Designing a minibinder against a Paniceae terpene synthase domain

The target is a terpene synthase N-terminal domain-containing protein from Paniceae.

Target sequence: MPLQRSEEWMRERADHLKEGVRQMFEAGGKAMTAAETLTLVDTLERLGVDNHFRQEIDMALARVHSEELECDSSSSHIHIVSLRFRLLRQHGLWVSADVFDKLKDDTGDFSESLVTDDPRNLLSLYNAAHLAAAGEETLDEAISFSRGHLEAMKGELRSPLAEQVSRALEIPLPRFPKRLETMRYIA

Starting binder: MDPNETEEEREARVVRRIARTAMALAILLGLGRKMTPAQWRERFATAPLPEFVSEILRELGLPVDE

All structures and binding outcomes here are computed predictions, not measurements.

Do Ala22→Gln, Arg33→Ile and Arg43→Lys hurt or help the starting binder, the first parent? Its Ala22 grazes target Thr43, Leu44 and Leu47, its Arg43 grazes target Arg46, Leu47 and Gly48, and its Arg33 has no lasting contact.

Result: They hurt predicted binding greatly. The mutant cannot be placed reliably on the target. Glutamine may crowd a space suited to alanine, but no replacement can be singled out.

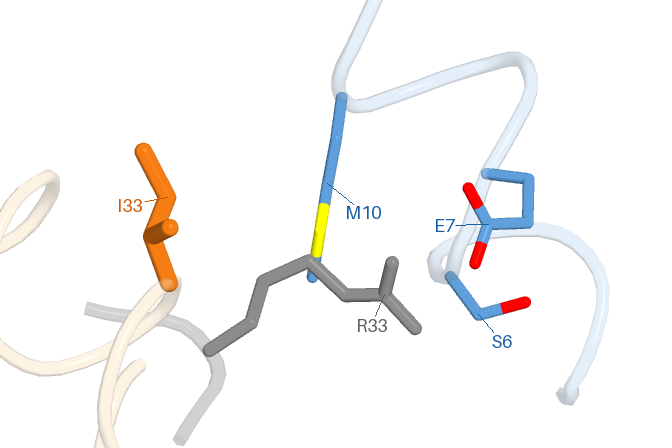
Arg33→Ile, overlaid on the parent's pose near target Ser6, Glu7 and Met10, with the old side chain gray, the new one orange and target residues blue. Dashes in these pictures mark polar contacts in a single prediction; only those that persist from model to model count as bonds in the text.

Are Ile18→Met, Leu25→Ala and Leu29→Ile favourable changes? In the binder's first helix, Ile18 rests against target Leu40 and Thr43, Leu25 against Ala14, Leu17, Lys18 and Phe53, and Leu29 against Lys18, Val49 and His52.

Result: No, they are predicted to be very unfavourable, and again no dependable pose emerges. Shrinking one hydrophobic side chain while reshaping two others probably spoils a close fit.

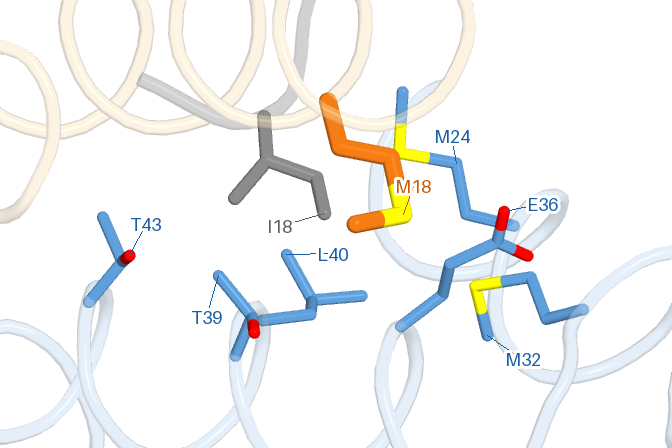
Ile18→Met beside target Met24, Thr39, Leu40 and Thr43.

Do Arg10→Ser and Arg33→Tyr give a stronger binder, a weaker one or no change? Binder Arg10 forms a salt bridge with target Glu36 and a hydrogen bond to the Ala31 backbone, while Arg33 is unengaged.

Result: A weaker binder, by prediction. Neither new residue holds a contact, though binder Met23 gains one with target Leu47. Serine lacks arginine's reach and charge, so the lost polar bonds are the likely cause.

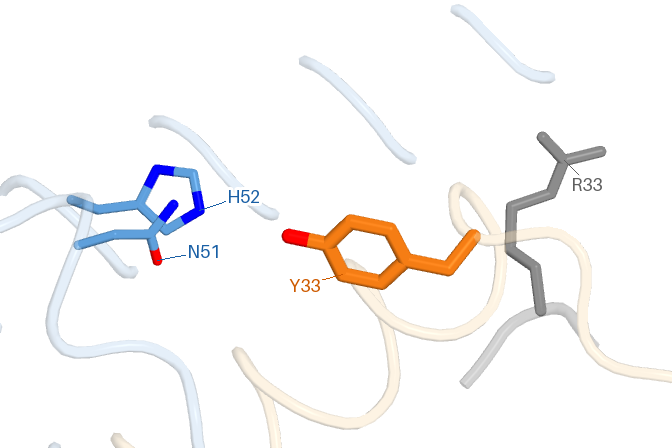
Arg33→Tyr near target Asn51 and His52, with the parent overlaid on the mutant's pose.

Is the effect of Glu11→Arg, Gly30→Tyr and Ala47→Val on predicted affinity positive, negative or null? Binder Glu11 just brushes target Glu36, and Gly30 and the loop residue Ala47 make no stable contact.

Result: Positive, and this mutant becomes the parent. In a shifted pose, Tyr30 hydrogen-bonds to the backbone of target Gly48, Val47 nestles against Thr43, Arg46 and Leu47, and Arg11 still only brushes Glu36. Binder Ile18, Ala26 and Thr46 also gain contacts. Larger side chains at two idle positions plausibly fill vacant space, though the credit cannot be divided.

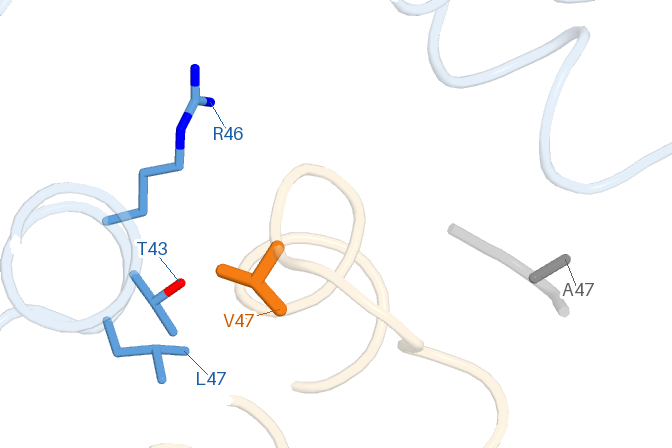
Ala47→Val beside target Thr43, Arg46 and Leu47, with the parent overlaid on the mutant's pose.

Are Leu25→Met, Val47→Ala and Leu60→Glu bad news for binding? Binder Leu25 sits among target Ala14, Leu17, Lys18 and Phe53, Val47 covers Thr43, Arg46 and Leu47, and Leu60, in the third helix, leans on Trp9.

Result: Yes, predicted binding suffers badly. The pose moves, and Met25 trades target Ala14 for Val49. Ala47 exchanges its packing for a backbone hydrogen bond to Arg5, and Glu60 merely grazes Leu17. Giving up two hydrophobic contacts probably outweighs the new bond.

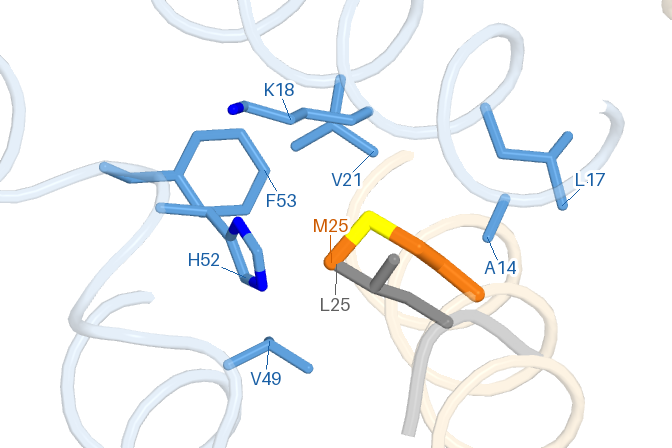
Leu25→Met among target Ala14, Leu17, Lys18, Val49 and Phe53.

Do Ala45→Leu, Leu60→Glu and Leu62→Trp hurt or help? The backbone of binder Ala45 hydrogen-bonds to target Gln164, Leu60 lies against Trp9, and Leu62 skims Met10.

Result: They hurt considerably in the prediction. Leu45 only skims target Pro160, Glu60 skims Trp9 and Met10, and Trp62 finds no partner. The binder shifts, and its Tyr30 loses the bond to target Gly48. A carboxylate may be a poor substitute for leucine beside tryptophan's ring.

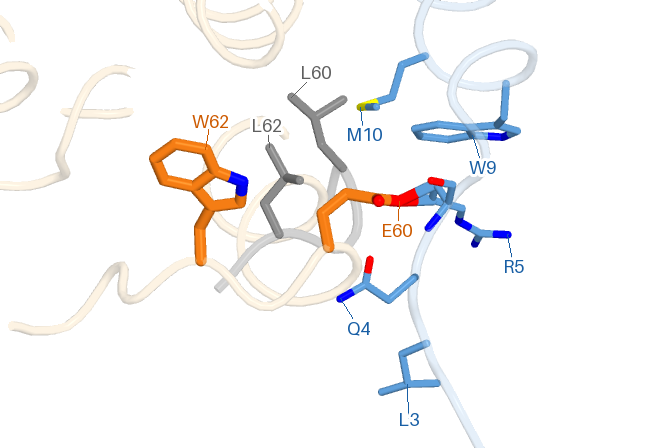
Leu60→Glu and Leu62→Trp near target Arg5, Trp9 and Met10, with the parent overlaid on the mutant's pose.

Would Glu42→Ile and Leu62→Asp be favourable? Binder Glu42, in the second helix, forms a salt bridge with target Arg167, and the loop residue Leu62 lightly touches Met10.

Result: No, they are computed to be highly unfavourable. Neither new residue engages the target, and the shifted binder loses contacts at its Ile18, Thr21 and Tyr30. Isoleucine cannot form the salt bridge, which may have helped position the second helix.

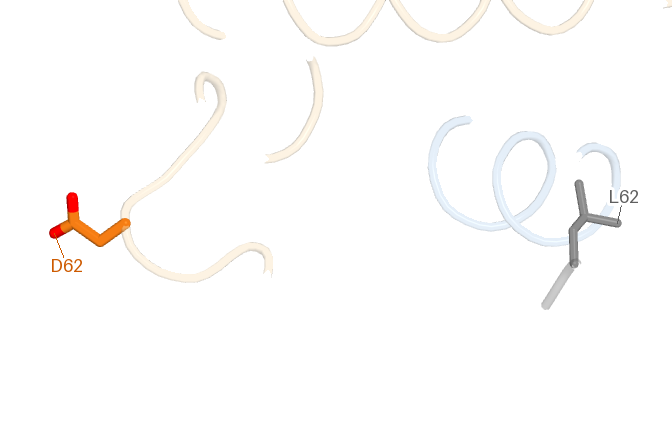
Leu62→Asp, with the parent overlaid on the mutant's pose and no target residue near enough to draw.

Where do Arg17→Glu, Phe44→Met and Leu49→His belong: stronger binder, weaker binder or no change? Binder Arg17 lies against target Met24 and Phe44 against Leu47, while Leu49 has no regular partner.

Result: A stronger predicted binder, which becomes the parent. Met44 keeps the contact with target Leu47, Glu17 only grazes Met24, and His49 remains free. Binder Ile18, Thr46 and Pro48 each lose a contact, so the contacts do not explain the gain.

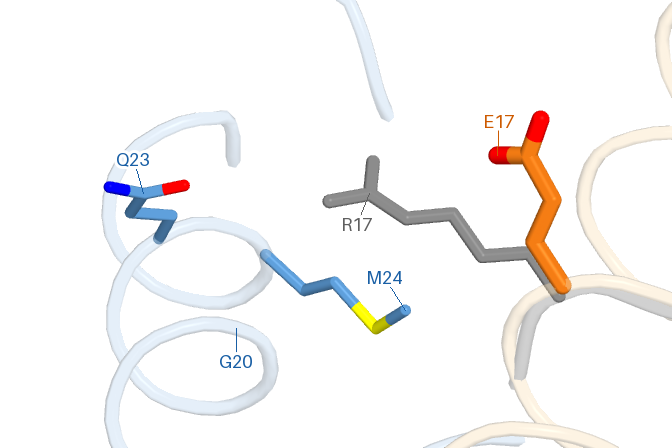
Arg17→Glu near target Gly20, Gln23 and Met24.

Do Tyr30→Ile, Ala45→Tyr and Leu60→Asp have a positive, negative or null effect? In this parent, Tyr30 hydrogen-bonds to the backbone of target Leu47, Ala45 bonds through its own backbone to Gln164, and Leu60 meets Trp9.

Result: Strongly negative for predicted affinity. Ile30 contacts target Gly48 and Val49, Tyr45 keeps the Gln164 bond and adds Pro160, and Asp60 forms a salt bridge with Arg13. These gains apparently cannot offset losing tyrosine's hydrogen bond and leucine's hydrophobic surface.

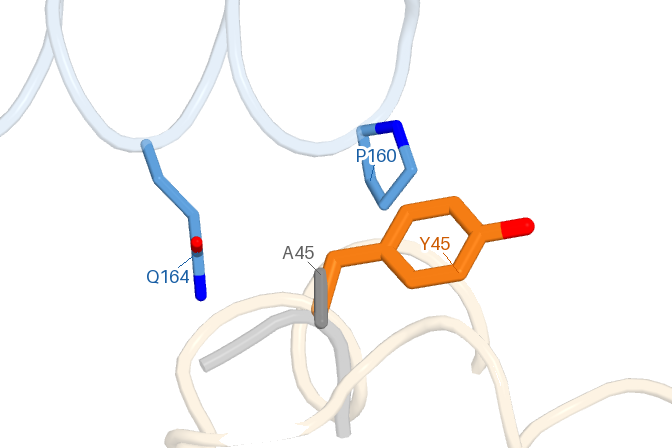
Ala45→Tyr beside target Pro160 and Gln164.

Do Ala24→Met, Leu25→Tyr and Pro63→Val spell trouble? Binder Ala24 touches target Leu17, Leu25 fits among Ala14, Leu17, Lys18 and Phe53, and Pro63 has no lasting contact.

Result: Yes, modelled binding falls sharply. Met24 keeps target Leu17, Tyr25 adds Val49, and Val63 brushes Leu3 and Gln4. However, the pose shifts and binder Arg10 loses its salt bridge to target Glu36. Two bulkier neighbours may push the first helix out of place.

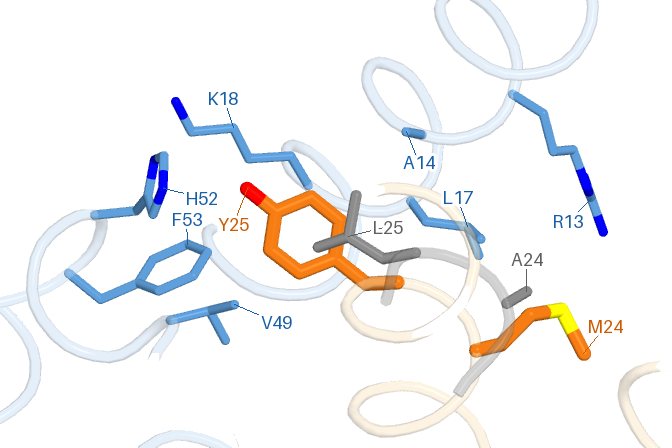
Leu25→Tyr and Ala24→Met among target Ala14, Leu17, Lys18, Val49 and Phe53.

Do Leu31→Gln and Glu66→Asp hurt or help? Binder Leu31 makes glancing contact with target Met10, and Glu66, at the end of the chain, holds no contact.

Result: They help predicted binding, and the mutant becomes the parent. Gln31 still grazes target Met10 and Asp66 stays free, so the contacts offer no explanation. A polar side chain may simply suit the interface's rim.

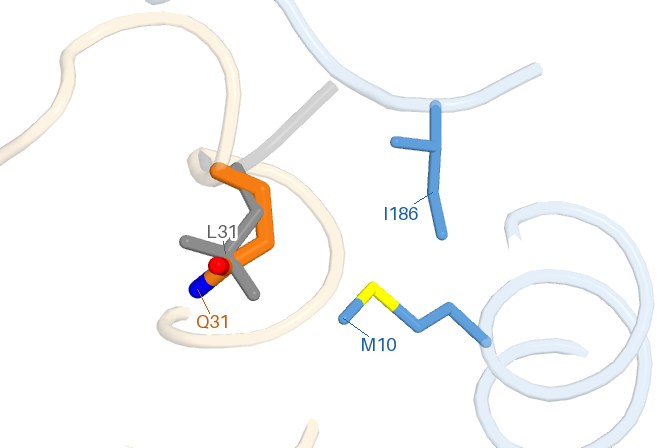
Leu31→Gln near target Met10 and Ile186.

Are Gln31→Asn, Arg33→Glu and Val47→Leu favourable? Binder Gln31 grazes target Met10, Arg33 now rests on Met183, and Val47 covers Thr43, Arg46 and Leu47.

Result: They are predicted to be about neutral, so the parent stays. Asn31 and Leu47 retain their predecessors' contacts, while Glu33 only brushes target Arg184. Binder position 47 seems to accept either branched hydrophobic residue.

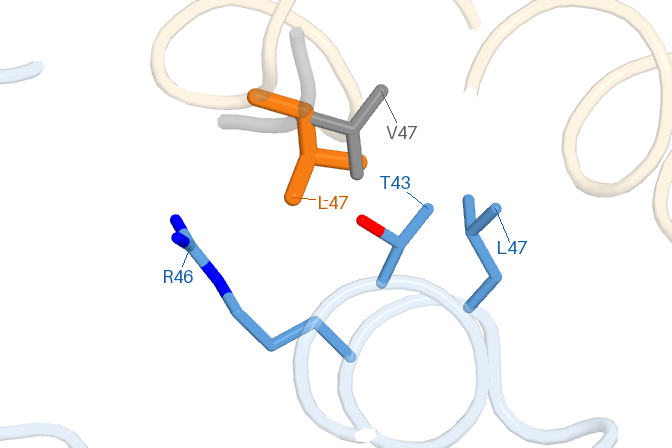
Val47→Leu against target Thr43, Arg46 and Leu47.

Do Arg11→His and Arg33→Gln make the binder stronger, weaker or no different? Its Arg11 skims target Glu36, and its Arg33 lies against Met183.

Result: Essentially no predicted change, and the parent is kept. His11 touches and hydrogen-bonds to target Glu36, but Gln33 loses Met183, and binder Glu7 comes close to the like-charged Glu36. These effects may cancel, or each may matter little.

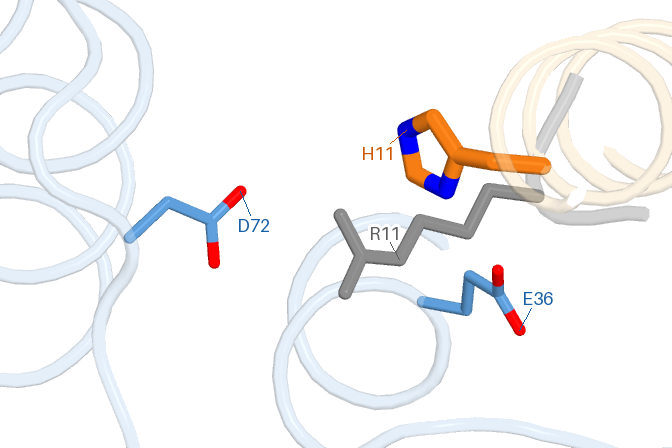
Arg11→His near target Glu36 and Asp72.

Is the effect of Tyr30→His, Arg43→Ala and Glu59→Lys positive, negative or null? Binder Tyr30 contacts target Gly48 and Met183 and hydrogen-bonds to the Gly48 backbone. Binder Arg43 grazes target Leu47, and Glu59 makes a backbone hydrogen bond to Arg5.

Result: Roughly null for predicted affinity, leaving the parent in place. His30 bonds to the backbone of target Leu47, which Ala43 still grazes. Lys59 disengages, and binder Leu60 leaves target Trp9, so those contacts appear dispensable here. Histidine may preserve tyrosine's role as a hydrogen-bonding ring.

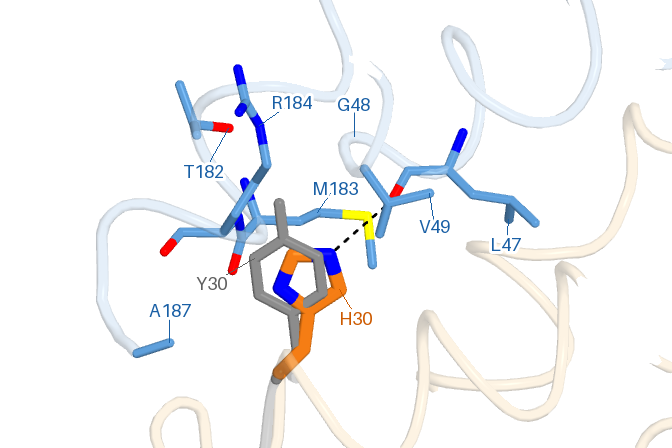
Tyr30→His near target Leu47, Gly48 and Met183.

Are Leu28→Phe, Met44→Tyr and Val47→Gly bad news? Binder Leu28 sits against target Met10, Arg13 and Ala14, Met44 against Leu47, and Val47 against Thr43, Arg46 and Leu47.

Result: Yes, binding is expected to suffer. Phe28 additionally reaches target Trp9 and Leu17, and Tyr44 keeps Leu47, but Gly47 loses all of valine's contacts. That bare patch is a likely cause, though phenylalanine may also crowd its neighbours.

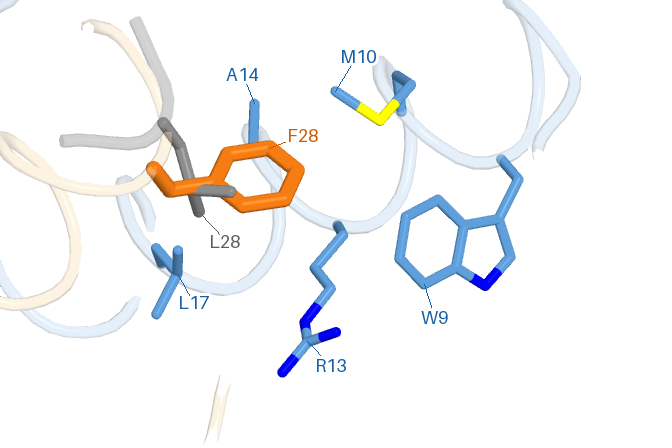
Leu28→Phe among target Trp9, Met10, Arg13, Ala14 and Leu17.

Do Ala26→Gln and Ala45→Leu hurt or help? Binder Ala26 sits against target Leu47, and Ala45 now only skims Pro160 and Gln164.

Result: They hurt, according to the prediction. Gln26 adds target Val49, while Leu45 meets Pro160 and makes a backbone hydrogen bond to Gln164. Binder Leu29, Tyr30 and Val47 each lose a contact, suggesting that the added bulk disturbs the surrounding fit.

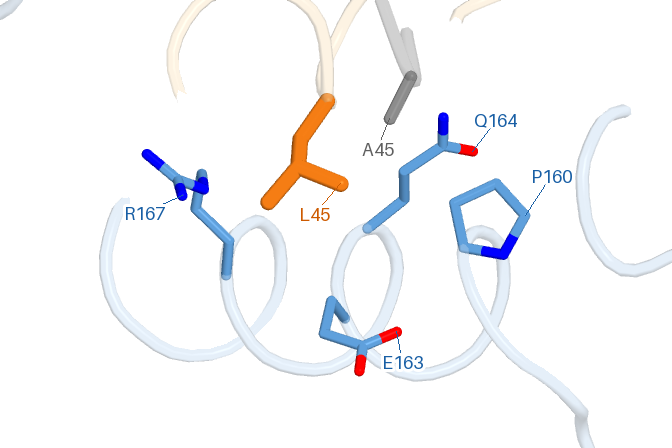
Ala45→Leu near target Pro160, Glu163, Gln164 and Arg167.

Would Ala24→Met, Tyr30→Glu and Arg33→Val favour binding? Binder Ala24 grazes target Leu17, Tyr30 hydrogen-bonds to the Gly48 backbone, and both Tyr30 and Arg33 touch Met183.

Result: No, they are predicted to be very unfavourable, with no trustworthy pose. Losing the ring at binder position 30 or crowding position 24 could be responsible, since earlier mutants changed position 33 without evident cost.

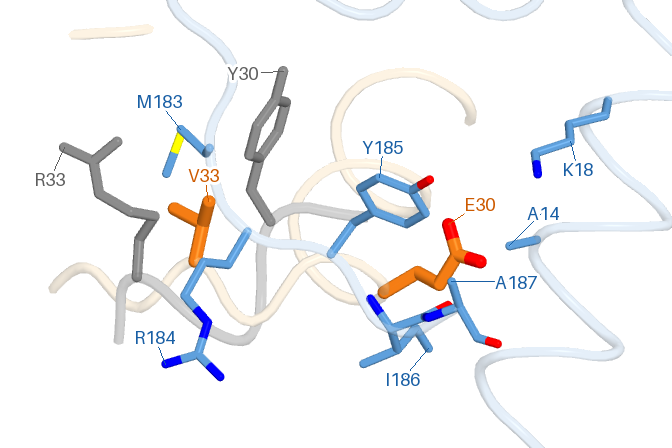
Tyr30→Glu and Arg33→Val, overlaid on the parent's pose near target Lys18, Met183 and Arg184.

Do Glu17→Pro, Leu29→Phe and Glu59→His yield a stronger binder, a weaker one or no change? Binder Glu17 now rests on target Met24, Leu29 meets Lys18, Val49 and His52, and Glu59 makes its backbone bond to Arg5.

Result: A weaker predicted binder. Phe29 and His59 keep the same partners, but Pro17 only grazes target Met24, and binder Ile18 loses target Thr43. Proline cannot donate a backbone hydrogen bond and may distort the helix.

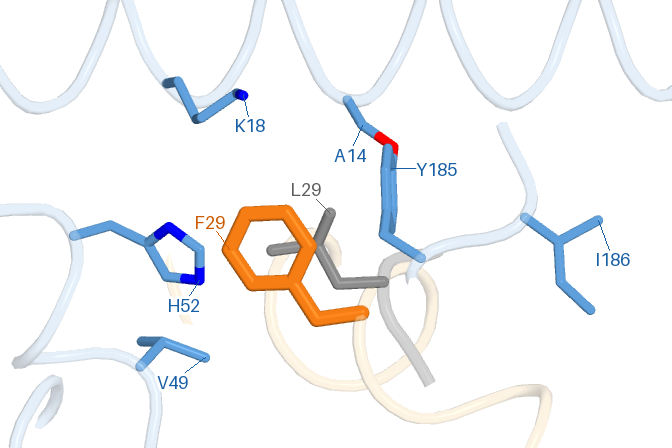
Leu29→Phe beside target Lys18, Val49 and His52.

The best design, predicted to bind far better than the start and with a confident interface, carries Glu11→Arg, Arg17→Glu, Gly30→Tyr, Leu31→Gln, Phe44→Met, Ala47→Val, Leu49→His and Glu66→Asp.

Final binder: MDPNETEEERRARVVREIARTAMALAILLYQGRKMTPAQWRERMATVPHPEFVSEILRELGLPVDD

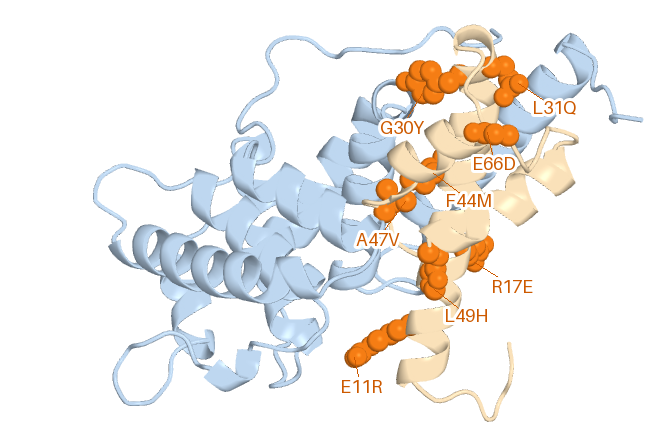
The final complex, with the target pale blue, the binder pale orange and side chains that differ from the start as orange spheres.

What does this target want? Although every replacement was tried alongside others, the predictions favor a first helix with aliphatic Ile18, Leu25, Leu28 and Leu29, covering the surface around target Ala14, Leu17, Leu40, Val49 and Phe53. They favor Arg10 to pair with target Glu36, and a hydrogen-bonding ring, tyrosine or histidine, at binder position 30 beside the backbone of target Leu47 and Gly48. Binder Met44 and a valine or leucine at position 47 suit the patch around target Leu47, while binder Leu60 suits target Trp9.

Binder positions 11, 33 and 59 look more tolerant. The predictions argue against enlarging the binder's alanines at 22, 24, 26 and 45, resizing Leu25, shrinking Val47, removing Glu42, placing an acid at 60 or putting proline within the first helix. They favor preserving the overall fit above adding contacts at a single residue.